The binder covers a broad stretch of β-strands on its target, a DUF1934 domain-containing protein from Kandleria. Aromatic and aliphatic side chains form nonpolar patches on this surface, with lysines, arginines and acidic residues scattered around them. The binder is a 63-residue minibinder with three helices. The first lies across the strands, the second sits along their edge, and the third reaches a target loop and the strands nearby.

Target sequence: MRKKIYYKSLFDYGGQKDKIEYIELGTYIKEEEHQIRMSTKDGEMRIFYDDENVRLMHNQSMLRFKKGERILNHYKTVQGEIPLVSEVESLNHTKDTLRFIYHLYQGEAHVARVFLYVRMQEPGVYA

Starting binder sequence: DDFLAELSGDFGREFRAAWRSVDDEPSDEEAAMKRAIMRAIATGQEPPSGEKEIAVFRRLFPQ

Computed backbone of the complex, before any changes:
């Protein structure tokens, strides 16, 4: 199902904040889990989610999250894999939004706190 | 339309305040490369593969 997708991500790391925004025409699929797909200037992004789980996929890289659990991820780089532990702070969704706050750690070191907000809208006549 | 005004609760208040206050400009080239690396890691995107960015990455994650 085609949607106009507004993606906003806000990062807090090492006392610094940063943000990313994409506004793209993409696809929403609801089967066992929700799936958002969009092509961005940085590649194809897929977000899979349900009430307890999220998978953020971008090309060949993936981060996995589960409410109430710390999940070890092997984040791929050109130099190899970095072990990053993910932790969900909050995860909520409606029929047309996703609101997700998570943390990433390397060992015991806090790497980042991330807000992810996605809004999906019908791709009607938009000025 | 940014939809930020529609966000409710503690999520909405914190997100709106922080989003509007984020500076767009890194202070120097190394700061810009750190930003690019952290954006990739924080969002699950592919990491940057430029030679200078790989060097910065090794300093951030030496193990």
């Amino acid at each position: 199902m085609r949607k106009k997708i507004y993606y906003k991500s806000l990062f807090d790391y090492g006392g610094q904040k940063d943000k990313i925004e994409y506004i793209e025409l993409g696809t929403y699929i609801k089967e066992e889990e929700h799936q958002i797909r969009m092509s961005t200037k940085d590649g194809e992004m897929r977000i899979f989610y349900d009430d307890e789980n999220v998978r953020l996929m971008h090309n060949q890289s993936m981060l996995r999250f589960k409410k109430g659990e710390r999940i070890l991820n092997h984040y791929k780089t050109v130099q190899g894999e970095i072990p990053l532990v993910s932790e969900v702070e909050s995860l909520n969704h409606t029929k047309d939004t996703l609101r997700f706050i998570y943390h990433l750690y390397q060992g015991e070191a806090h790497v980042a706190r991330v807000f992810l907000y996605v809004r999906m809208q019908e791709p009607g006549v938009y000025a | 339309d940014d939809f930020l005004a529609e966000l409710s609760g503690d999520f909405g208040r914190e997100f709106r305040a922080a989003w509007r206050s984020v500076d767009d400009e890194p202070s120097d080239e190394e700061a810009a490369m750190k930003r690019a690396i952290m954006r990739a890691i924080a969002t699950g995107q592919e990491p940057p593969s430029g030679e200078k960015e790989i060097a910065v990455f090794r300093r951030l994650f030496p193990q």

All structures and outcomes here are computed rather than measured, with each change judged by how a structure prediction model rates the interface. Every step makes one or two substitutions in the best design so far. Substituted residues always belong to the binder, and the partners they touch belong to the target.

## Step 1: Trp19 to Asp

Trp19, in the first helix, rests against the target's Lys8, Leu10, Lys19 and Glu21, and makes a backbone hydrogen bond to Lys19. Replacing it with aspartate is predicted to be neutral, so the starting design stays. Asp19 keeps the Leu10 contact and forms a salt bridge with Lys8, which may offset the loss of the large ring.

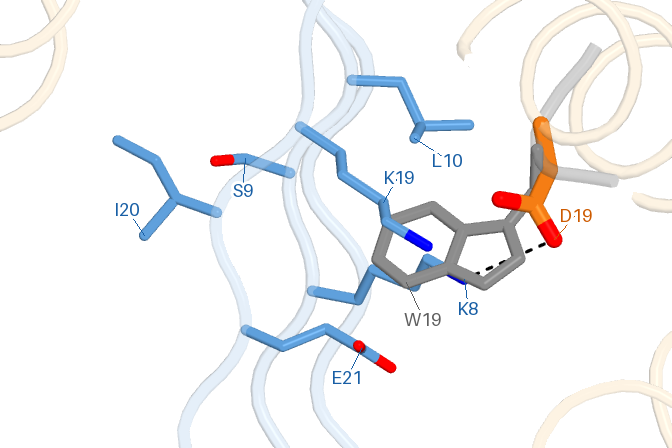
Trp19 to Asp, with the old side chain in gray, the new one in orange, and target residues including Lys8, Leu10 and Lys19 in blue. In every panel, a dashed line is a polar contact in that particular model; the description keeps to bonds found in a majority of the models.

## Step 2: Gln45 to Gly

Gln45, in the loop after the second helix, touches the target's His58 and hydrogen bonds to Tyr22 and, through the backbone, to Tyr75. Predicted affinity holds steady with glycine, and the change is set aside. Of those contacts only the backbone bond survives, suggesting that the glutamine side chain adds little, although new contacts elsewhere could be compensating.

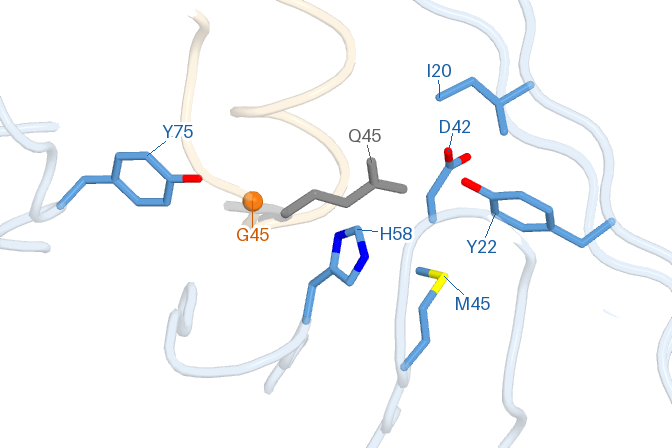
Gln45 to Gly, near the target's Tyr22, His58 and Tyr75.

## Step 3: Phe3 to Asp and Glu6 to Trp

In the binder's N-terminal loop, Phe3 leans on the target's Tyr6 and Arg119, while Glu6 forms a salt bridge with that arginine. By the model, the variant is about as likely to bind as before, and it is not kept. Asp3 retains both neighbors and pairs with Lys8, but sits near the like-charged Glu21. Trp6 trades the salt bridge for packing against Arg119. These gains and losses may cancel.

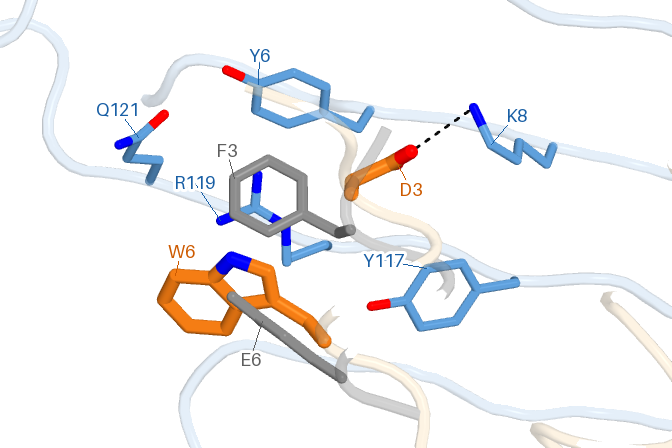
Phe3 to Asp and Glu6 to Trp, with the target's Tyr6, Lys8 and Arg119.

## Step 4: Met38 to Leu and Glu46 to Asp

Met38, in the second helix, touches the target's Tyr13, and the loop residue Glu46 makes hydrogen bonds with His58 and Asn59. The pair has no clear effect on predicted binding, so neither substitution is adopted here. Leu38 still meets Tyr13, while the shorter Asp46 finds no lasting partner. The glutamate's contacts therefore look dispensable.

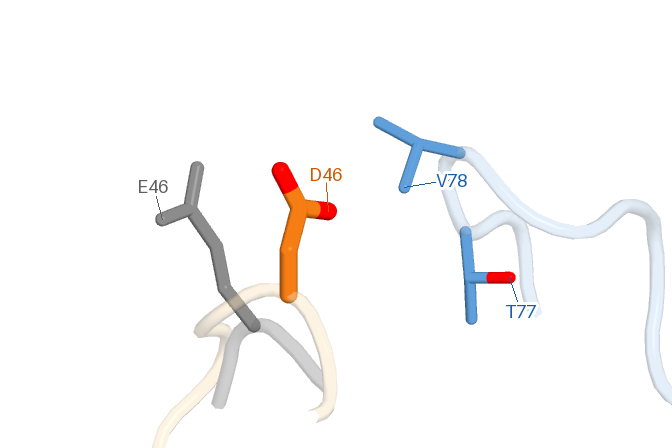
Glu46 to Asp beside the target's Thr77 and Val78, with the old binder laid onto the new pose.

## Step 5: Phe15 to Ser and Ala18 to His

Both positions lie in the first helix, where Phe15 covers the target's Lys8, Leu10, Phe115 and Tyr117, and Ala18 meets Leu10 and Lys17. Together the substitutions are predicted to diminish binding, and they are dropped.

Ser15 reaches only Tyr117, with which it forms a hydrogen bond. His18 adds hydrogen bonds to the target backbone at Phe11 and Asp18. New polar bonds must compete with water, and they may not repay the loss of nonpolar cover, though either substitution could be responsible.

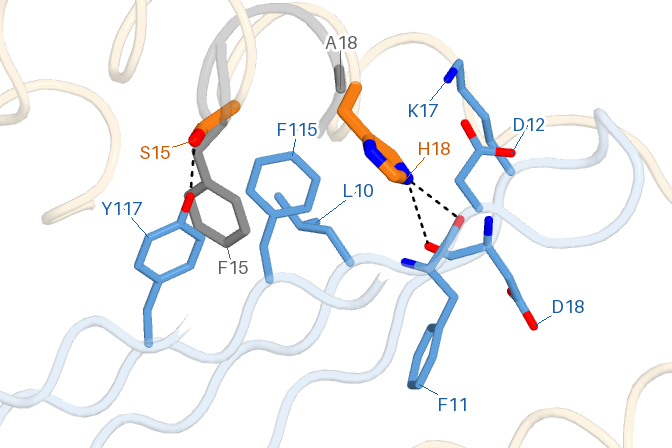
Phe15 to Ser and Ala18 to His, among the target's Leu10, Phe11, Asp18, Phe115 and Tyr117.

## Step 6: Leu7 to Tyr and Ser49 to Asp

Of these two loop residues, Leu7 lies against the target's Arg99 and Tyr117, while Ser49 only grazes Val78. Predicted affinity is essentially unchanged, and the starting design remains the best design so far. Tyr7 keeps Arg99 but loses Tyr117, and Asp49 stays at the margin, where its charge probably matters little.

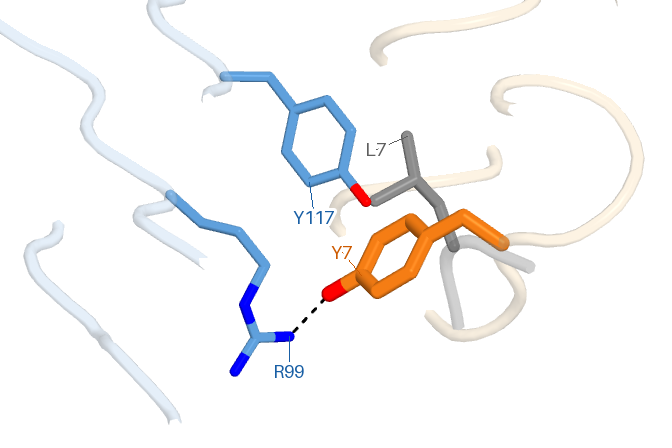
Leu7 to Tyr, with the target's Arg99 and Tyr117.

## Step 7: Phe15 to Leu and Met38 to Leu

Phe15 spans the target's Lys8, Leu10, Phe115 and Tyr117, and Met38 rests on Tyr13. With leucine at both positions, predicted affinity rises, making this the best design so far.

Leu15 touches just Leu10 and Phe115, Leu38 keeps Tyr13, and the binder's Ile41 gains a contact with the target's Leu84. Unlike serine, leucine keeps position 15 nonpolar, and it may fit more comfortably than a rigid ring. Leu38 was part of a neutral pair in step 4, which hints that position 15 matters more, but neither substitution is tested alone.

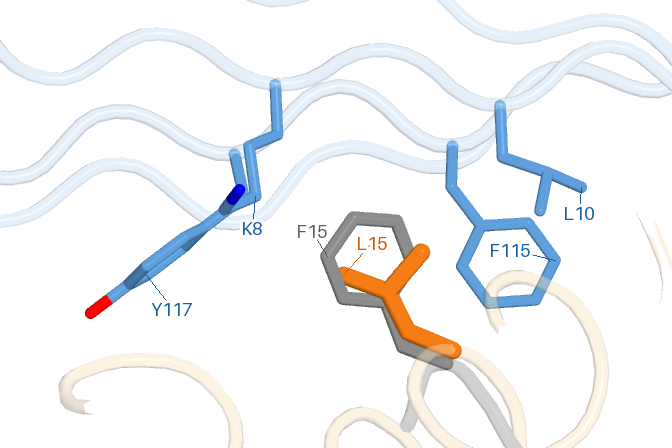
Phe15 to Leu, with the target's Lys8, Leu10, Phe115 and Tyr117.

## Step 8: Ser8 to Asn and Glu46 to Met

In the updated design, the loop residue Ser8 makes a backbone hydrogen bond to the target's Arg99, and Glu46 merely brushes Ser61 and Tyr75. The variant is expected to bind about equally well and is not carried forward. Asn8 preserves the bond, which needs no particular side chain. Met46 gains contacts with Lys76 and Thr77 and a backbone hydrogen bond to Tyr75, apparently to little effect.

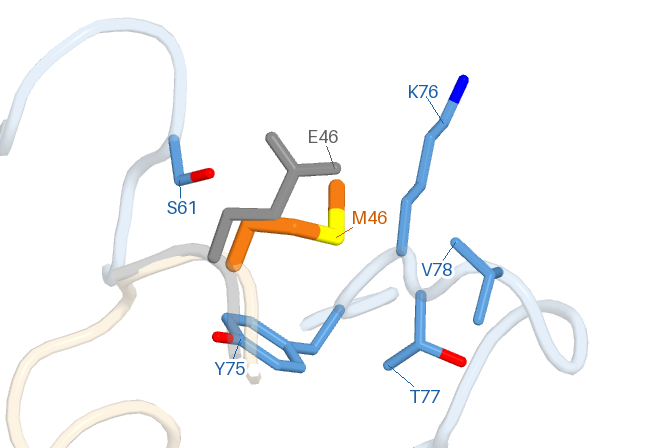
Glu46 to Met, alongside the target's Tyr75, Lys76 and Thr77.

## Step 9: Leu7 to Lys and Pro47 to Ala

Leu7 contacts the target's Arg99 and Tyr117, while Pro47, in the loop after the second helix, sits on Tyr75 and Thr77. This combination is predicted to be deleterious and is discarded.

Lys7 hardly reaches Arg99, and the binder's Phe3 and Leu4 lose contacts too. Ala47 keeps both of the proline's partners and adds a backbone hydrogen bond to Tyr75. A positive charge near Arg99 may push the N-terminal loop away, although losing proline's rigidity could also carry a cost.

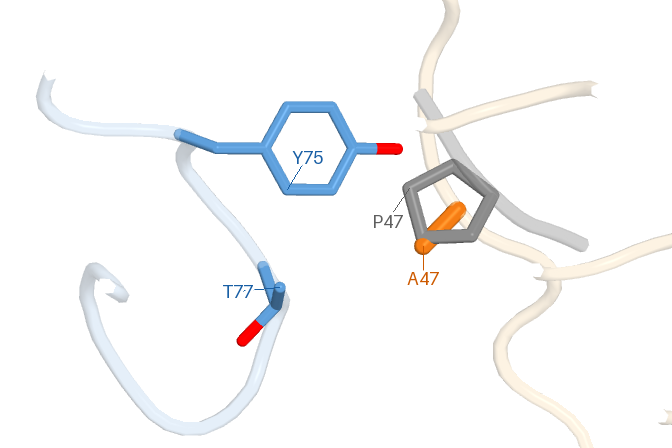
Pro47 to Ala, with the target's Tyr75 and Thr77.

## Step 10: Gln45 to Met

Gln45 now touches and hydrogen bonds to the target's His58, while keeping its backbone bond to Tyr75. Methionine is predicted to boost binding, and it joins the best design so far.

Met45 retains the backbone bond and lies against both His58 and Asp42. Since glycine was neutral here, a plausible reading is that glutamine's polar tip earns little, whereas a flexible nonpolar chain fills the space at a lower cost in shedding water.

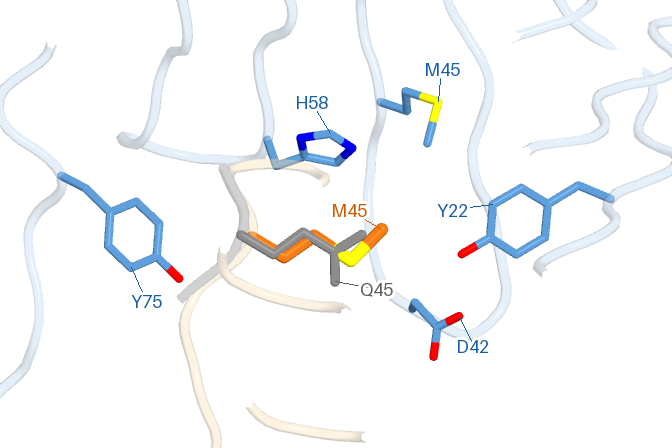
Gln45 to Met, near the target's Asp42, His58 and Tyr75.

## Step 11: Leu15 to Phe and Ile54 to Leu

Leu15 sits on the target's Leu10 and Phe115, and Ile54, in the third helix, touches Gln79. The result is expected to be a weaker binder, so Leu15 and Ile54 stay.

Phe15 regains Lys8 and Tyr117, while Leu54 shifts from Gln79 to Val78. Touching more residues evidently does not guarantee a better prediction. The result agrees with a preference for leucine at position 15, but the change at 54 may contribute.

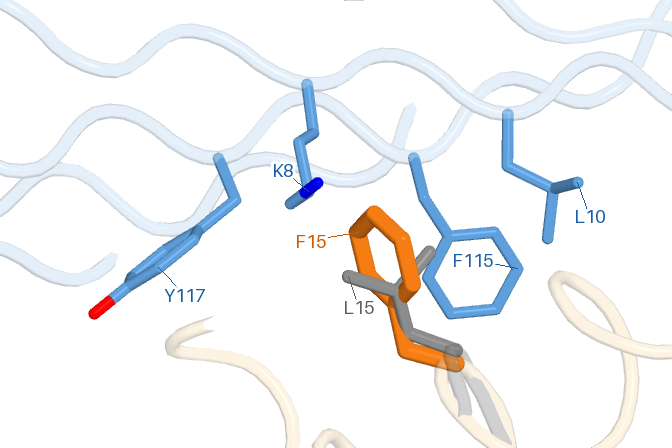
Leu15 to Phe, among the target's Lys8, Leu10, Phe115 and Tyr117.

## Step 12: Ser21 to Asp and Arg58 to Thr

Ser21, in the first helix, has only a glancing contact with the target's Lys17, as does Arg58, in the third, with Gln79. Modelled binding stays about level, and both substitutions are left behind. Asp21 settles against Lys17 and Thr58 hydrogen bonds to Gln79, but such peripheral polar contacts are probably worth little more than contacts with water.

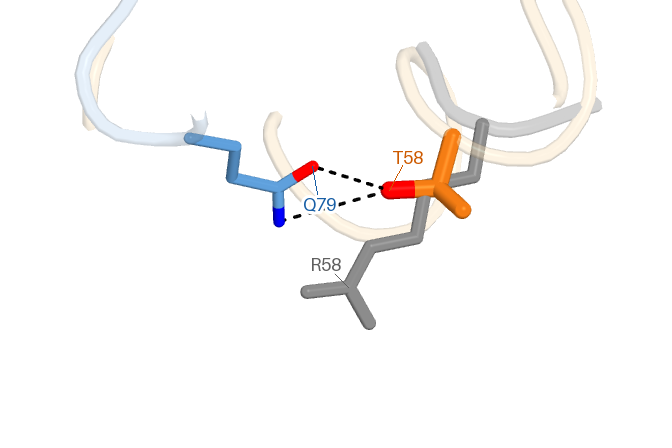
Arg58 to Thr, next to the target's Gln79.

## Step 13: Ala18 to Arg and Glu46 to Ile

Ala18 nestles against the target's Leu10 and Lys17, while Glu46 skims Ser61 and Tyr75. By the model, this variant is less likely to bind, and it goes no further.

Arg18 lies along Leu10 and Phe115, bringing its positive charge close to the target's Arg113. Ile46 remains as marginal as the glutamate was. Repulsion or crowding at position 18 seems the likelier cause, and crowding would also fit the histidine in step 5, though both came with a second substitution.

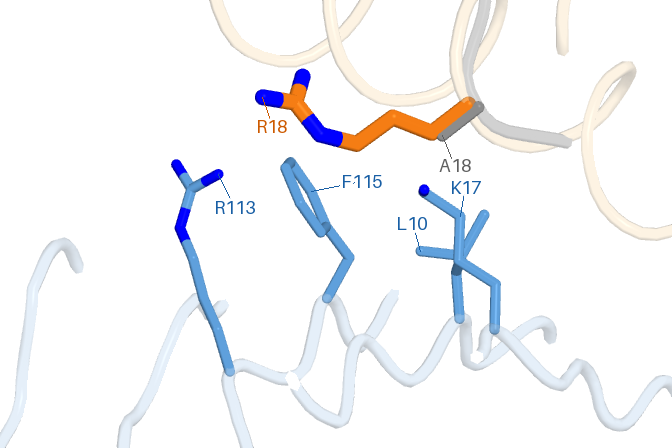
Ala18 to Arg, with the target's Leu10, Lys17, Arg113 and Phe115.

## Step 14: Phe11 to Glu

The binder's Phe11, in the first helix, presses into a patch formed by the target's Arg99, Phe100, Ile101, Phe115 and Tyr117. Predicted affinity falls with glutamate, so the phenylalanine is retained.

Glu11 forms a salt bridge with Arg99 but gives up the ring's packing. The binder also loses the hydrogen bond from Ser8 to Arg99 and the salt bridge from Glu14 to Arg113. A charge pair appears to be a poor replacement for covering this largely hydrophobic patch.

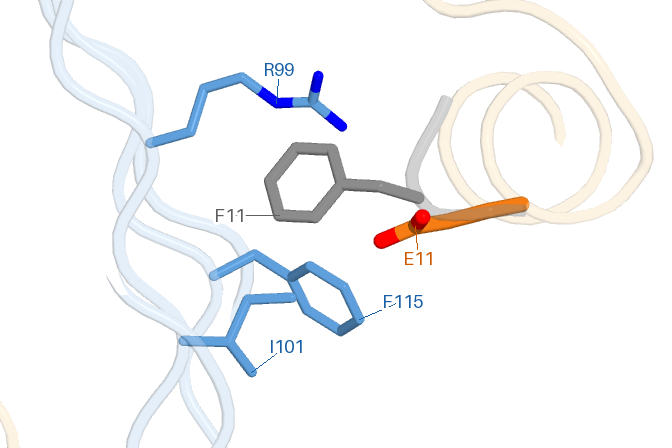
Phe11 to Glu near the target's Arg99, Ile101 and Phe115, with the old binder laid onto the new pose.

## Step 15: Ile41 to Val and Thr43 to Met

Near the end of the second helix, Ile41 touches the target's Tyr75 and Leu84. Thr43 meets the target's Phe11 and makes a backbone hydrogen bond to His58. The pair is predicted to be beneficial, and both substitutions enter the best design so far.

Val41 keeps only Tyr75. Met43 preserves the threonine's contacts and extends to Tyr7, Ile20 and Tyr22, while the binder's Arg39 gains a hydrogen bond to the backbone of the target's Lys19. Filling that nonpolar cluster with a longer side chain is the likeliest explanation, though the valine's share cannot be separated out.

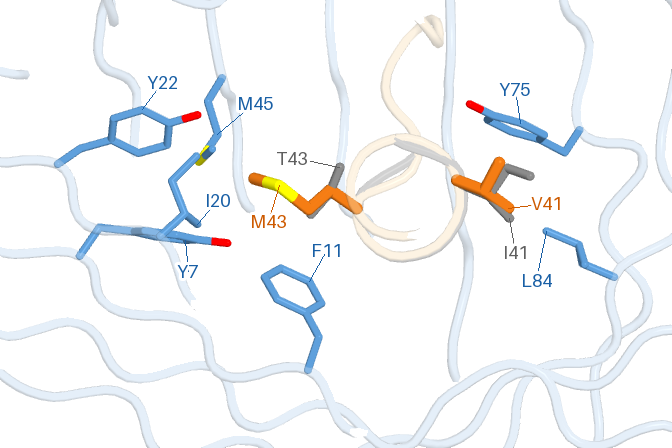
Thr43 to Met and Ile41 to Val, with the target's Tyr7, Phe11, Ile20, Tyr22, Tyr75 and Leu84.

## Step 16: Phe3 to Arg and Glu46 to Leu

Phe3 now contacts the target's Tyr6, Lys8, Tyr117 and Arg119. Glu46 lies against Thr77 and Val78 and hydrogen bonds to the Val78 backbone. Predicted binding hardly moves, and the pair is not taken up.

Arg3 touches only the like-charged Arg119, which loses its salt bridge with the binder's Glu6, and Leu46 keeps only Thr77. The contacts do not explain why these losses are tolerated.

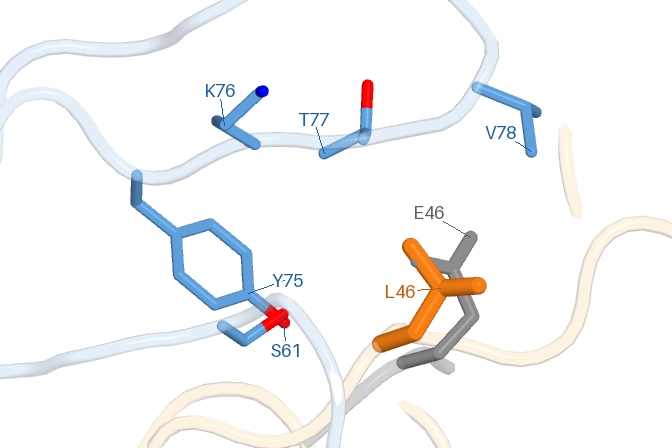
Glu46 to Leu, near the target's Tyr75, Thr77 and Val78.

## Step 17: Leu38 to His

Leu38 rests on the target's Tyr13. Histidine is predicted to be neutral here, so leucine stays. His38 keeps Tyr13 and adds a hydrogen bond to the backbone of Val111, while the binder's Phe3 and Glu46 lose some contacts. The position seems to accept several side chains able to lie against the tyrosine.

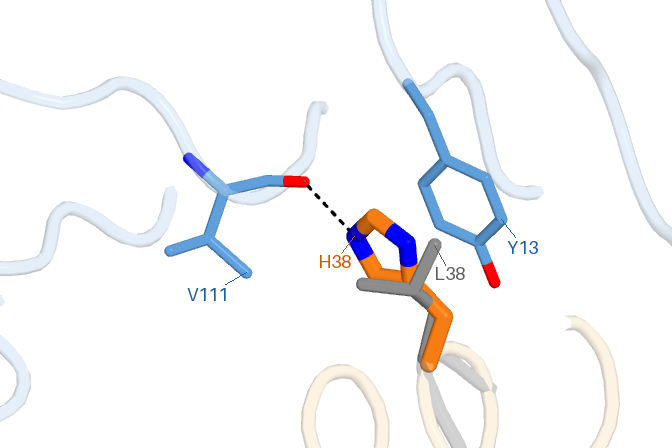
Leu38 to His, with the target's Tyr13 and Val111.

## What this target wants

The best design overall comes from step 15 and is expected to be a far stronger binder than the start. It carries Phe15 to Leu, Met38 to Leu, Ile41 to Val, Thr43 to Met and Gln45 to Met.

Final binder sequence: DDFLAELSGDFGRELRAAWRSVDDEPSDEEAAMKRAILRAVAMGMEPPSGEKEIAVFRRLFPQ

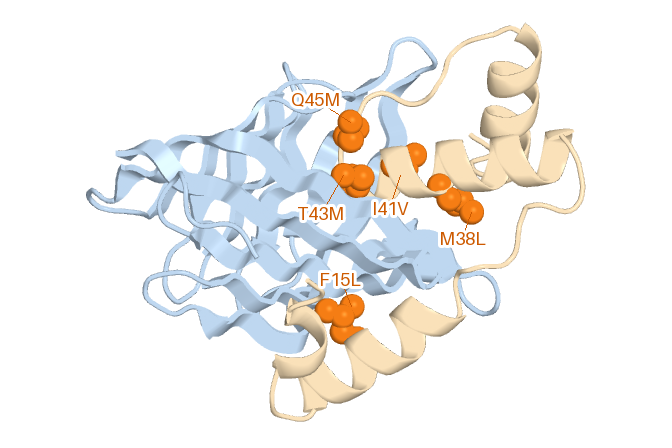
The whole final complex, with the target in pale blue, the binder in pale orange, and side chains that differ from the start as orange spheres.

The predictions favor well-fitted nonpolar side chains in two regions. In the binder's first helix, that means a large hydrophobic residue such as phenylalanine at 11, over the target's Ile101, Phe115 and Tyr117, probably with leucine at 15 and a small residue at 18. Around the end of the second helix, it means long, flexible side chains: methionine at 45 against the target's Asp42 and His58, and methionine at 43, tested together with valine at 41, reaching Tyr7, Ile20 and Tyr22.

Salt bridges from the binder's Glu14 to the target's Arg113, and from its Arg35 and Arg39 to the target's Asp18, appear in both the starting and final designs, but their worth is untested. Binder positions 3, 38 and 46 look tolerant, and 19 accepts aspartate.

The clearest thing to avoid, by these predictions, is trading the ring at 11 for a charge. Paired substitutions also caution against a small polar residue at 15, bulk at 18, and positive charges near the target's Arg99 or Arg113. On this surface, better nonpolar fit accompanies the predicted gains, while side chains that bring new hydrogen bonds or salt bridges show no such benefit.